# Mutational analysis of an antibody Fv against a DUF302 domain-containing protein

The target was a DUF302 domain-containing protein from Alphaproteobacteria, and the binder was an antibody Fv, a paired heavy-chain and light-chain variable region.

Target sequence: MTEATTIESAYSFTDTLQRLRSALESKGLTIFAVIDQREAARSVGLDMPPTTLLVYGNPKGGTPLMLAAPDFGLELPLKVLVREDPARKTLVVYLSAKTLEGKHGLPAGLAEKLAGAEPLIAAAVSAGKSN

Starting Fv sequence: VH: EVQLVESGGGLIQPGGSLRLSCVVSGFTIRKNMVSWIRQAPGKGLEWVSVIVGPRYIEYADSVKGRFTISRDSSQNTLYLQMNSLRAEDTAVYYCAREYKNTLAWGQGTLVTVSS VL: DIQMTQSPSPLSASVGDRVTITCQASQDILNDLNWYQQKPGKAPKLLIHDADKLEAGVPSRFSGSGSGTDFTFTISSLQPEDIATYYCQQNDILRYTFGGGTKVEIK

The predicted pose of the binder on its target:
């Protein structure tokens, strides 16, 4: 089982979502979908903590990978999950590019092509570094 | 240890054809990204062509239609078939493996196109 | 294709000088940029990967920085063995490209 990467955001749930969307889009990445799982739960009479999945990517980078390994399309576009824990802390969760290595016949080392967004995610939810 | 050894370079007249070979070891060519890069004498590096997996093949515009990249997995060898050669194709041709965003290079083979 | 514009070319400096080479991409490539050193008659050698990560065994006087479109390669104190041509290379897409090169010479 592949372990996810989890970052505690310095910001509220709503601000974290806004910051992630802005950071990804400012670097030319597309947000293909925003999936609000709490809203989905409420639509069937259930509830859960705030939980939203951002589905993002860049066809310019992803298409060659899928041509190199057609079934790798199961792993694309990339995703980042934003959720609140029971203490109302906002967590940002994603599967690192490292965990995609070799999946679905992807040629060796090519998963690294997908790692570029990870620093953007981390920076967007950090309080900023002192000098 | 990853090794790439190019061969097949030589002197050829314009309009001629030549096939370059790159024998690799330390990895299987079928499961890796391997490319051709060239360097004209005294000039910079120019990407030429790449083959990745079963369906991704690309060429630089300057060679498209004249050069064909291929591989033989049983011999762990990459090929570059160069047709309709021109003086501007004169260069040292390297093969290179890309792994985790970095290149490992062969020593190169010189192709000279002149009358 | 992503064009990589590298400057200066060439560059002359004295032993001990701080040397700075810049590379500009025609579009945002995040941190997907490598720096190579090439000595005459040799294949290029990787120095810096992913903009700022030093390859194992490479002296600490070499460094890289930048993201997006603007990248910088620095030799903090030039040594005689650093005479070479330096290239940036984008690896953001599988059709990677190189800068034009910067030949570094000792005055």
């Amino acid at each position: 089982m592949t372990e996810a990467t989890t970052i505690e955001s310095a910001y509220s749930f709503t601000d974290t979502l806004q910051r992630l969307r802005s950071a990804l889009e400012s670097k030319g990445l597309t947000i293909f979908a925003v999936i609000d799982q709490r809203e989905a739960a409420r639509s069937v009479g259930l509830d859960m903590p705030p939980t939203t999945l951002l589905v993002y990517g860049n066809p310019k980078g992803g298409t060659p990978l899928m041509l190199a390994a057609p079934d790798f399309g199961l792993e694309l576009p990339l995703k980042v999950l934003v959720r609140e824990d029971p203490a109302r802390k906002t967590l940002v969760v994603y599967l690192s590019a490292k965990t995609l290595e070799g999946k679905h016949g992807l040629p060796a080392g090519l998963a690294e092509k997908l790692a570029g967004a990870e620093p953007l995610i981390a920076a967007a939810v950090s309080a900023g570094k002192s000098n | 240890e990853v090794q790439l050894v190019e061969s097949g370079g030589g002197l050829i007249q314009p309009g001629g054809s030549l096939r370059l070979s790159c024998v690799v070891s330390g990895f299987t060519i079928r499961k890796n990204m391997v490319s051709w890069i060239r360097q004209a004498p005294g000039k910079g590096l120019e990407w030429v062509s790449v083959i990745v997996g079963p369906r991704y093949i690309e060429y630089a515009d300057s060679v498209k239609g004249r050069f064909t990249i291929s591989r033989d997995s049983s011999q762990n060898t990459l090929y570059l078939q160069m047709n309709s050669l021109r003086a501007e194709d004169t260069a040292v041709y390297y093969c290179a493996r890309e792994y985790k965003n970095t290149l490992a290079w062969g020593q190169g083979t010189l192709v000279t196109v002149s009358s | 294709d992503i064009q990589m514009t590298q400057s200066p070319s060439p560059l002359s400096a004295s032993v001990g000088d701080r040397v700075t080479i810049t590379c500009q991409a025609s579009q945002d490539i995040l941190n997907d940029l490598n720096w190579y050193q090439q000595k005459p008659g040799k294949a290029p050698k990787l120095l810096i990967h992913d903009a700022d990560k030093l390859e194992a065994g490479v002296p600490s006087r070499f460094s890289g920085s930048g993201s997006g479109t603007d990248f910088t390669f620095t030799i903090s104190s030039l040594q005689p063995e650093d005479i070479a041509t330096y290239y940036c290379q984008q690896n953001d897409i599988l059709r990677y490209t190189f800068g034009g090169g910067t030949k570094v010479e000792i005055k």

Residues were numbered sequentially along each chain. No laboratory measurements entered this work: the structures and the effects on binding were all computed predictions.

The site combined helical target residues (Lys27, Lys60, Pro64, Leu67, Ala68, Pro70, Leu110, Glu112, Lys113, Gly116, Ala117 and Leu120) with a loop at Pro107, Ala108 and Gly109. It was therefore largely nonpolar, but punctuated by three lysines and one glutamate. In the starting model, heavy-chain Tyr56 lay against target Pro64, Leu67 and Ala68, while heavy-chain Glu98 formed a salt bridge with target Lys113. Light-chain Asp28 paired with target Lys27. Each variant below was compared with the parent, meaning the best design reached so far.

## 1. Light-chain L30G

This variant carried one mutation in CDR-L1. In the parent, light-chain Leu30 rested against target Lys27, Gly116 and Leu120. With glycine in its place, the modelled interaction got weaker, and the parent was retained. The variant's own contacts could not be modelled reliably. The likeliest reason is the loss of a nonpolar side chain, since glycine has none to offer Leu120.

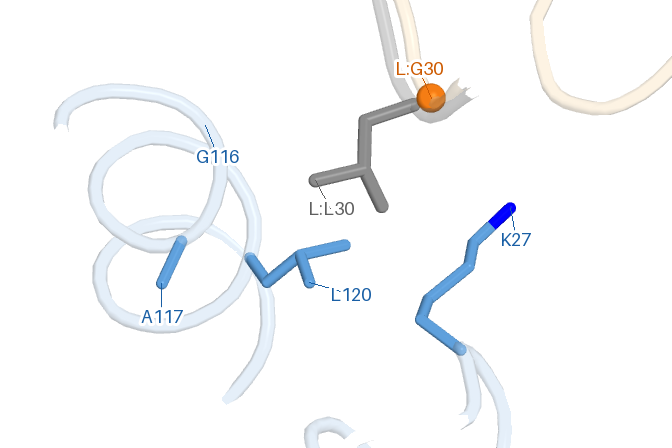
Close-up of light-chain L30G with target Lys27, Gly116, Ala117 and Leu120, showing the old side chain in gray, the new one in orange and the target's residues in blue. These views use one predicted model apiece and draw its polar contacts as dashes; the text follows the consensus of the predictions, so the two can differ.

## 2. Heavy-chain P54G + K100D

Two heavy-chain mutations were combined. Pro54, in CDR-H2, made only marginal contact with target Ala68. Lys100, in CDR-H3, lay against target Glu112 and shared a backbone-to-backbone hydrogen bond with target Gly109. The modelled interaction weakened, so neither mutation was kept. No dependable set of new contacts emerged. Aspartate at position 100 may have been unfavorable because it placed a negative charge near Glu112, although the pair did not separate the two effects.

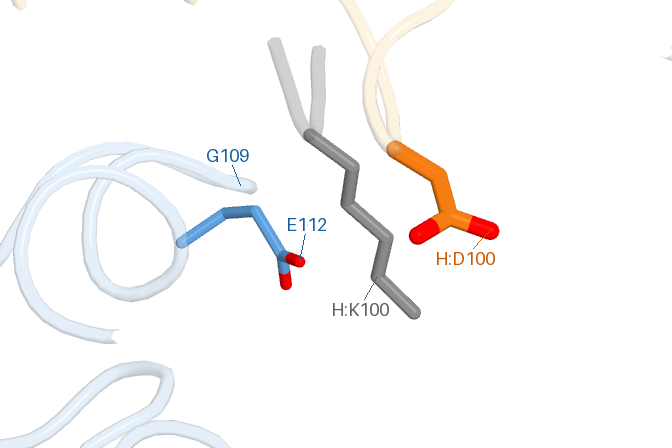
Close-up of heavy-chain K100D, laid onto the earlier design's pose, with target Gly109 and Glu112.

## 3. Heavy-chain N32D + R55L

Both parent residues sat at the edge of the interface. Heavy-chain Asn32, in CDR-H1, lightly contacted target Pro107 and Ala108, and heavy-chain Arg55, in CDR-H2, did the same with target Leu67 and Pro70. A weaker modelled interaction resulted from the double variant, and the parent stood. The new contacts were too uncertain to interpret, and the slight contacts of the original residues did not explain the loss.

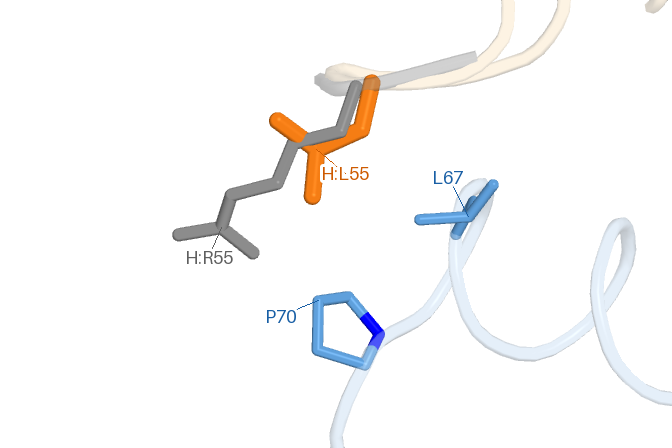
Close-up of heavy-chain R55L with target Leu67 and Pro70.

## 4. Heavy-chain K100I + light-chain L94I

This variant changed both chains. Heavy-chain Lys100 had the contacts with target Gly109 and Glu112 described above, while light-chain Leu94, in CDR-L3, lay against target Pro64 and Lys113. Again the modelled interaction got weaker, and the parent was unchanged. The model gave no trustworthy replacement contacts. Isoleucine at heavy-chain position 100 removed a positive charge from beside Glu112, which may have contributed, but the light-chain mutation could not be excluded as a cause.

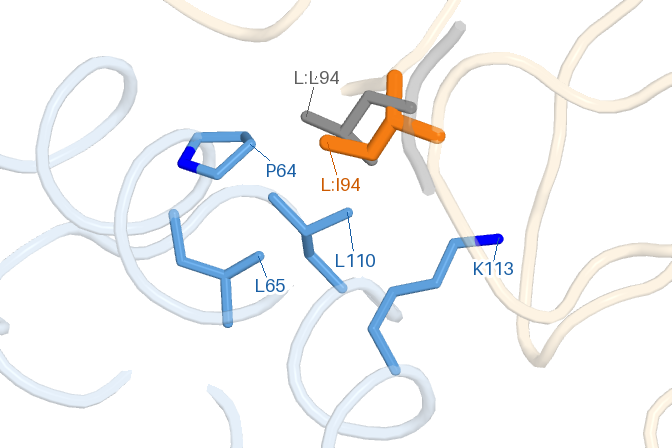
Close-up of light-chain L94I with target Pro64, Leu65, Leu110 and Lys113.

## 5. Light-chain I93Y

The single mutation replaced light-chain Ile93, a CDR-L3 residue that made slight contact with target Lys60 and Lys113. Tyrosine there gave a weaker modelled interaction, and isoleucine was kept. How the new ring met the target could not be established with confidence. Its larger size may have been difficult to accommodate at this position.

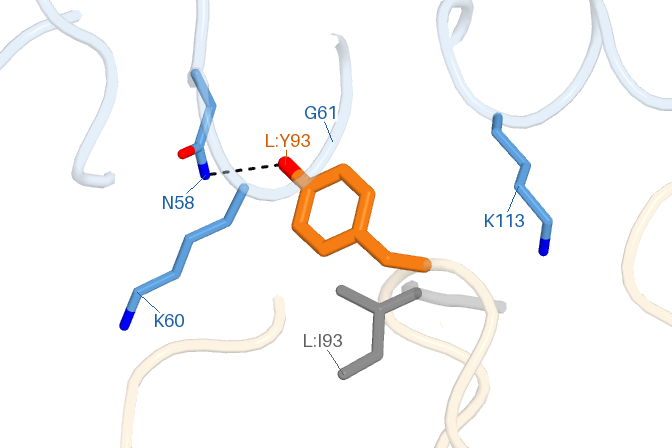
Close-up of light-chain I93Y with target Asn58, Lys60, Gly61 and Lys113.

## 6. Heavy-chain N101I + light-chain L94M

Heavy-chain Asn101, in CDR-H3, lay against target Glu112, and light-chain Leu94 covered target Pro64 and Lys113. When both were replaced, the modelled interaction became weaker than the parent's, and the mutations were dropped. Their contacts remained unresolved. A nonpolar isoleucine was probably a poor neighbor for the charged Glu112, but the part played by methionine at light-chain position 94 was not isolated.

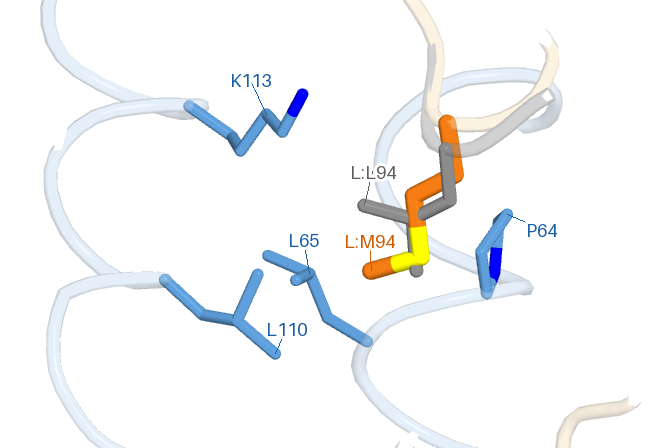
Close-up of light-chain L94M with target Pro64, Leu65, Leu110 and Lys113.

## 7. Light-chain D32N

Light-chain Asp32, in CDR-L1, had no stable contact with the target. The mutation to asparagine kept a similar size but removed the negative charge. The modelled interaction got stronger, and this variant became the new parent. Asn32 made no stable target contact either, so the contacts did not explain the gain.

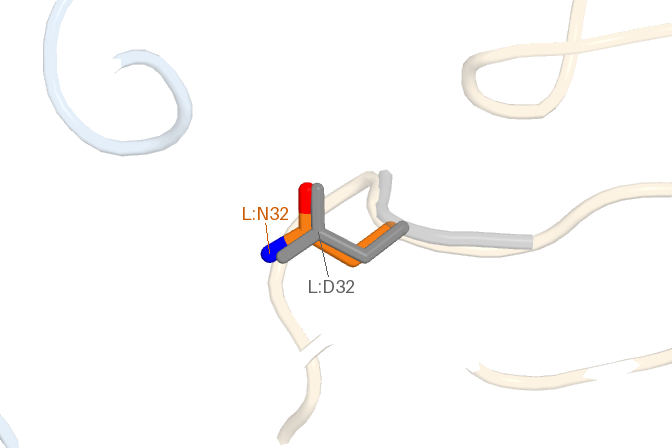
Close-up of light-chain D32N, with no target residue close enough to be drawn.

## 8. Heavy-chain N101S + light-chain N91R

This variant altered both CDR-H3 and CDR-L3. Heavy-chain Asn101 adjoined target Glu112, and light-chain Asn91 used its backbone to hydrogen-bond to target Lys113. The modelled interaction became much weaker, and the parent was retained. The altered contacts could not be assigned with confidence. Arginine at light-chain position 91 may have brought a positive charge too near Lys113, although the shorter serine could also have contributed.

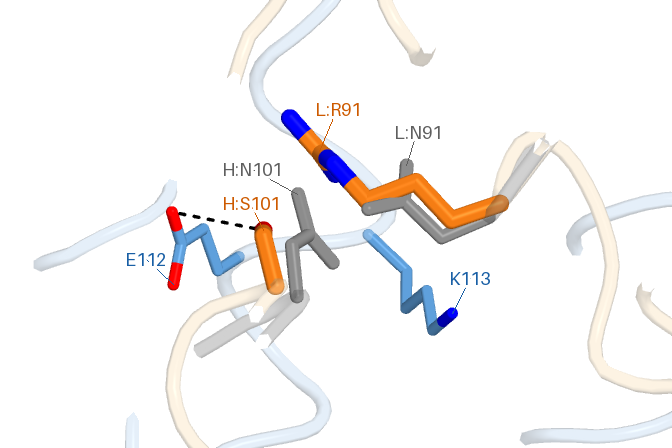
Close-up of heavy-chain N101S and light-chain N91R with target Glu112 and Lys113.

## 9. Heavy-chain V52A + light-chain I93E

Heavy-chain Val52, in CDR-H2, lay against target Ala68 and Pro107. Light-chain Ile93 rested on target Lys60. The double mutation made the modelled interaction stronger and supplied the next parent.

Ala52 kept only light contact with target Ala68, Pro107 and Leu110, whereas light-chain Glu93 stayed against Lys60 and formed a salt bridge with it. Elsewhere, heavy-chain Pro54 moved against target Pro70, and heavy-chain Arg55 gained both side-chain contact and a backbone-to-backbone hydrogen bond with target Leu67. The backbone bond between heavy-chain Lys100 and target Gly109 was lost. The opposite charges of Glu93 and Lys60 offer a plausible reason for the gain, but the contribution of V52A was not separated.

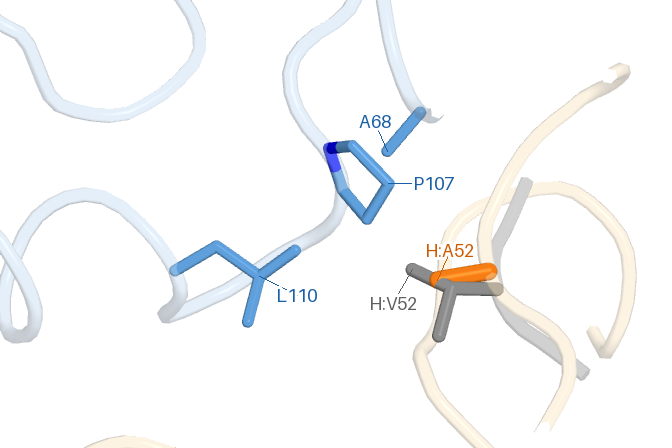
Close-up of heavy-chain V52A with target Ala68, Pro107 and Leu110.

## 10. Heavy-chain N101R

In the current parent, heavy-chain Asn101 lay against target Glu112 and also hydrogen-bonded to target Lys113. Arginine alone was substituted. The modelled interaction was weakened, and asparagine remained. Arg101 touched both target residues, and its side chain hydrogen-bonded to the backbone of Glu112, but its positive charge also sat close to that of Lys113. Repulsion between the two probably outweighed the added contact.

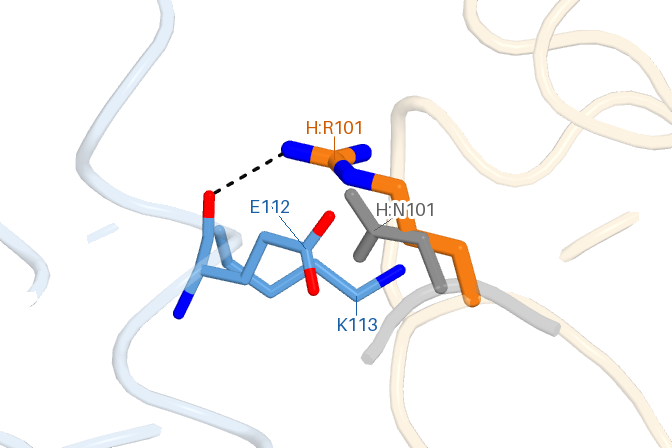
Close-up of heavy-chain N101R with target Glu112 and Lys113.

## 11. Heavy-chain N101H

The same asparagine, with its contact to target Glu112 and hydrogen bond to target Lys113, was next replaced by histidine. This too left the modelled interaction weaker, and the parent did not change. His101 lay against both Glu112 and Lys113, but the hydrogen bond to Lys113 was absent. Its loss is a reasonable explanation: the bulkier ring kept the contact without the polar link.

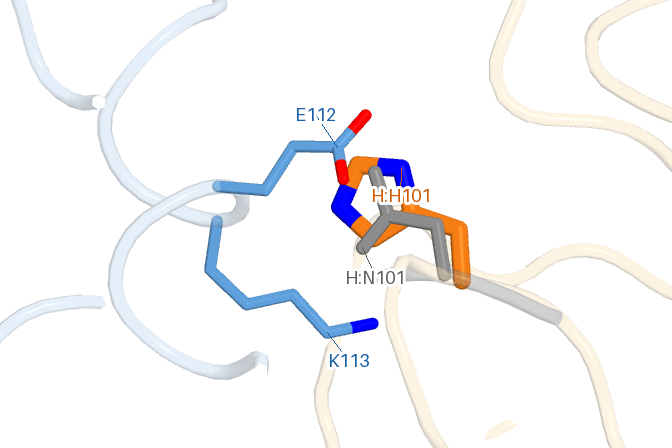
Close-up of heavy-chain N101H with target Glu112 and Lys113.

## 12. Heavy-chain R55K + E98D

Both mutations preserved charge. Heavy-chain Arg55 contacted target Leu67 and shared a backbone-to-backbone hydrogen bond with it, while heavy-chain Glu98 formed a salt bridge with target Lys113. The modelled interaction was essentially unchanged, and the parent was kept.

Lys55 retained both contacts with Leu67, and Asp98 retained the salt bridge. In the light chain, Tyr96 gained a hydrogen bond to target Lys113 as the backbone bond from Asn91 disappeared. The conserved charges probably account for the neutral result.

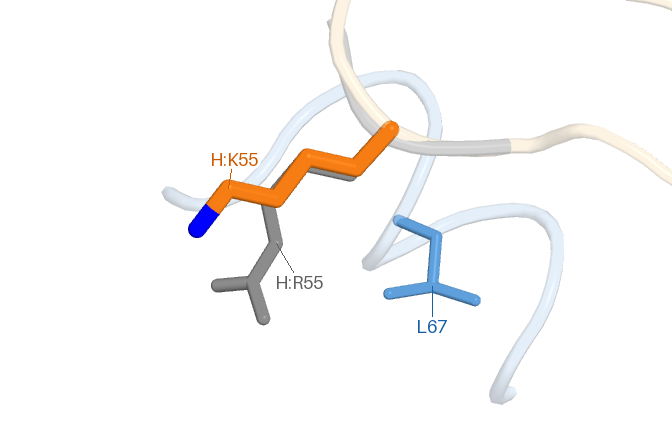
Close-up of heavy-chain R55K with target Leu67.

## 13. Heavy-chain P54E

Heavy-chain Pro54 now lay against target Ala68 and Pro70. Only this residue was changed, to glutamate. The modelled interaction grew stronger, and the variant became the parent. Glu54 stayed against Pro70 and gained a backbone-to-backbone hydrogen bond with Ala68. Removing proline's rigid ring may have let the loop backbone form that bond. The contacts gave no sign that the new negative charge had a partner.

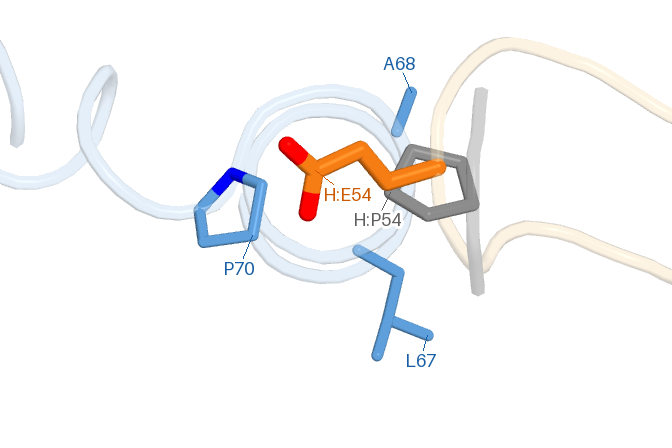
Close-up of heavy-chain P54E with target Leu67, Ala68 and Pro70.

## 14. Heavy-chain G53D + Y56L

Two CDR-H2 positions were altered. Heavy-chain Gly53 made slight contact with target Ala68 and Pro107, and heavy-chain Tyr56 covered target Pro64, Leu67 and Ala68. A large loss followed in the modelled interaction, and neither mutation was carried forward.

Asp53 contacted Ala68, but Leu56 reached only Pro64 and Ala68. Heavy-chain Glu54 lost its contacts with Ala68 and Pro70, and heavy-chain Arg55 lost its backbone bond with Leu67. New hydrogen bonds from the side chains of heavy-chain Arg55 and Asn101, to the backbones of Ala68 and Glu112, did not compensate. The loss of tyrosine's broad aromatic surface was a likely contributor, though G53D was not tested separately.

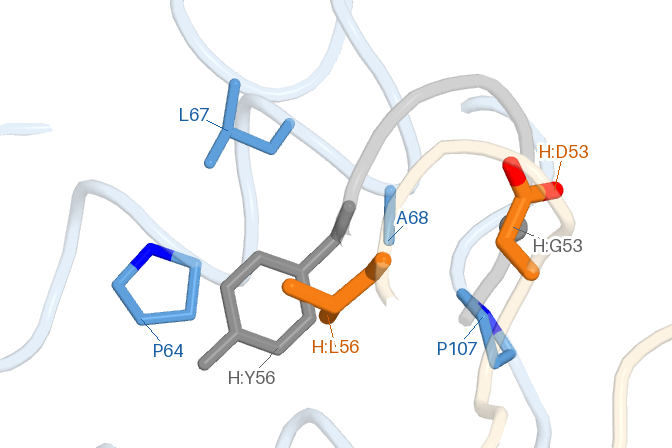
Close-up of heavy-chain Y56L and G53D with target Pro64, Leu67, Ala68 and Pro107.

## 15. Heavy-chain N32Y + light-chain L94T

Heavy-chain Asn32 had slight contact with target Pro107 and Ala108, and light-chain Leu94 lay against target Pro64 and Lys113. With both replaced, the modelled interaction strengthened, and the double variant became the parent. Tyr32 settled firmly against Ala108, while Thr94 kept the same two neighbors as leucine. The larger aromatic side chain at heavy-chain position 32 probably helped, but the pair did not prove which mutation was responsible.

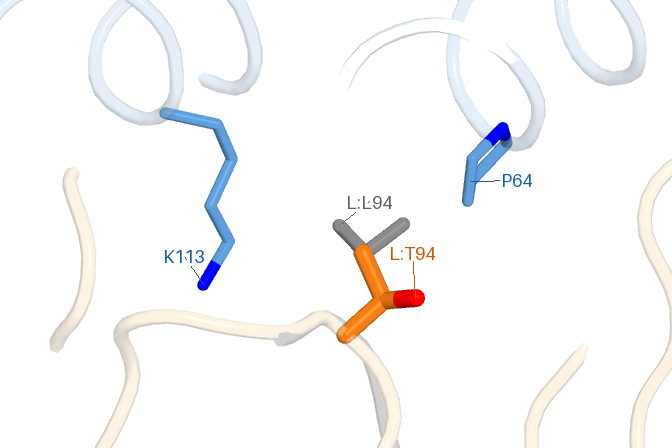
Close-up of light-chain L94T with target Pro64 and Lys113.

## 16. Heavy-chain M33V + G53R

Heavy-chain Met33, in CDR-H1, lay against target Leu110, and heavy-chain Gly53 made slight contact with target Ala68 and Pro107. The double variant had a much weaker modelled interaction and was set aside. Val33 touched Pro107 as well as Leu110. Arg53 contacted Ala68 and Pro107, and its side chain hydrogen-bonded to the backbone of target Gly105. Heavy-chain Arg55, however, lost its contact with target Leu67. That single loss, set against several gains, did not adequately explain so large a decline.

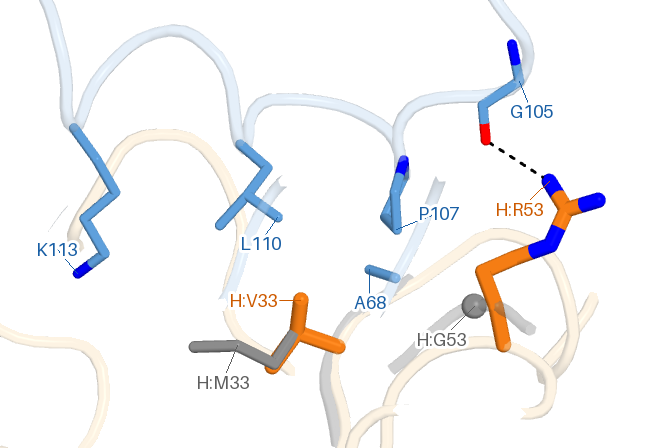
Close-up of heavy-chain G53R and M33V with target Ala68, Gly105, Pro107, Leu110 and Lys113.

## 17. Heavy-chain Y32N + Y99V

One mutation restored the original asparagine at heavy-chain position 32, and the other removed a CDR-H3 tyrosine. Tyr32 lay against target Ala108, and Tyr99 against target Ala108 and Gly109. Their joint replacement weakened the modelled interaction, and both tyrosines were retained. Asn32 and Val99 made only slight contact with the same loop. The loss of aromatic surface probably mattered, but the two positions could not be ranked.

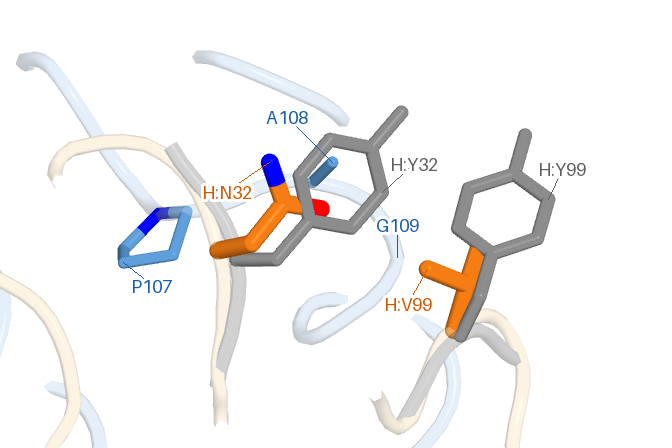
Close-up of heavy-chain Y99V and Y32N with target Pro107, Ala108 and Gly109.

## The final design

The overall best design was the heavy-chain N32Y + light-chain L94T variant. It also carried heavy-chain V52A and P54E and light-chain D32N and I93E. Its modelled interaction was much stronger than that of the starting Fv, and its predicted interface was held with moderate confidence.

Final Fv sequence: VH: EVQLVESGGGLIQPGGSLRLSCVVSGFTIRKYMVSWIRQAPGKGLEWVSVIAGERYIEYADSVKGRFTISRDSSQNTLYLQMNSLRAEDTAVYYCAREYKNTLAWGQGTLVTVSS VL: DIQMTQSPSPLSASVGDRVTITCQASQDILNNLNWYQQKPGKAPKLLIHDADKLEAGVPSRFSGSGSGTDFTFTISSLQPEDIATYYCQQNDETRYTFGGGTKVEIK

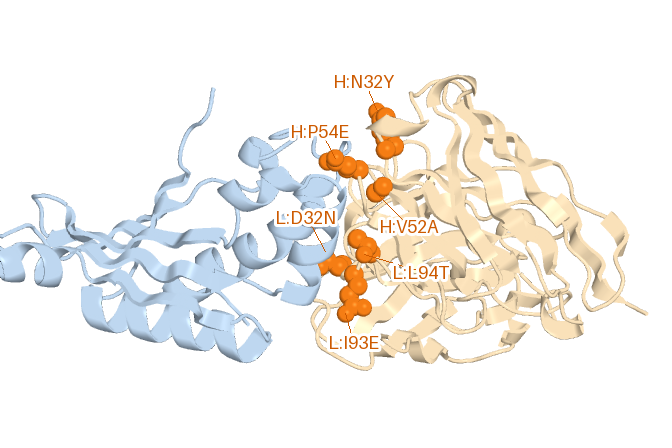
The whole final complex, with the target in pale blue, the binder in pale orange and the side chains that differ from the start shown as orange spheres.

## What this target wanted from a binder

The predictions favored aromatic surface over the target's small and nonpolar residues. Heavy-chain Tyr56 covered Pro64, Leu67 and Ala68, while Tyr32 and Tyr99 met the loop at Ala108 and Gly109. All three were supported only by paired mutations. Light-chain Leu30 had firmer support, because its replacement by glycine was harmful alone.

The lysines favored acidic partners. Heavy-chain position 98 accepted either glutamate or aspartate opposite Lys113, and light-chain Glu93 suited Lys60, although its gain arrived together with V52A. Extra positive charge near Lys113 was best avoided, as heavy-chain N101R showed by itself. Heavy-chain Asn101 was the most consistent preference: isoleucine, serine, arginine and histidine were all predicted to be worse, the first two in pairs.

In CDR-H2, glutamate was preferred to proline at position 54, apparently for its backbone contact. A long basic residue at position 55 preserved the contact with Leu67. Glycine at position 53 was the cautious choice, since aspartate and arginine each appeared in a much weaker pair. Light-chain position 94 remained unsettled: threonine occurred in a favorable pair, isoleucine and methionine in unfavorable ones. Finally, light-chain D32N showed that a predicted gain could arise without any visible contact with the target.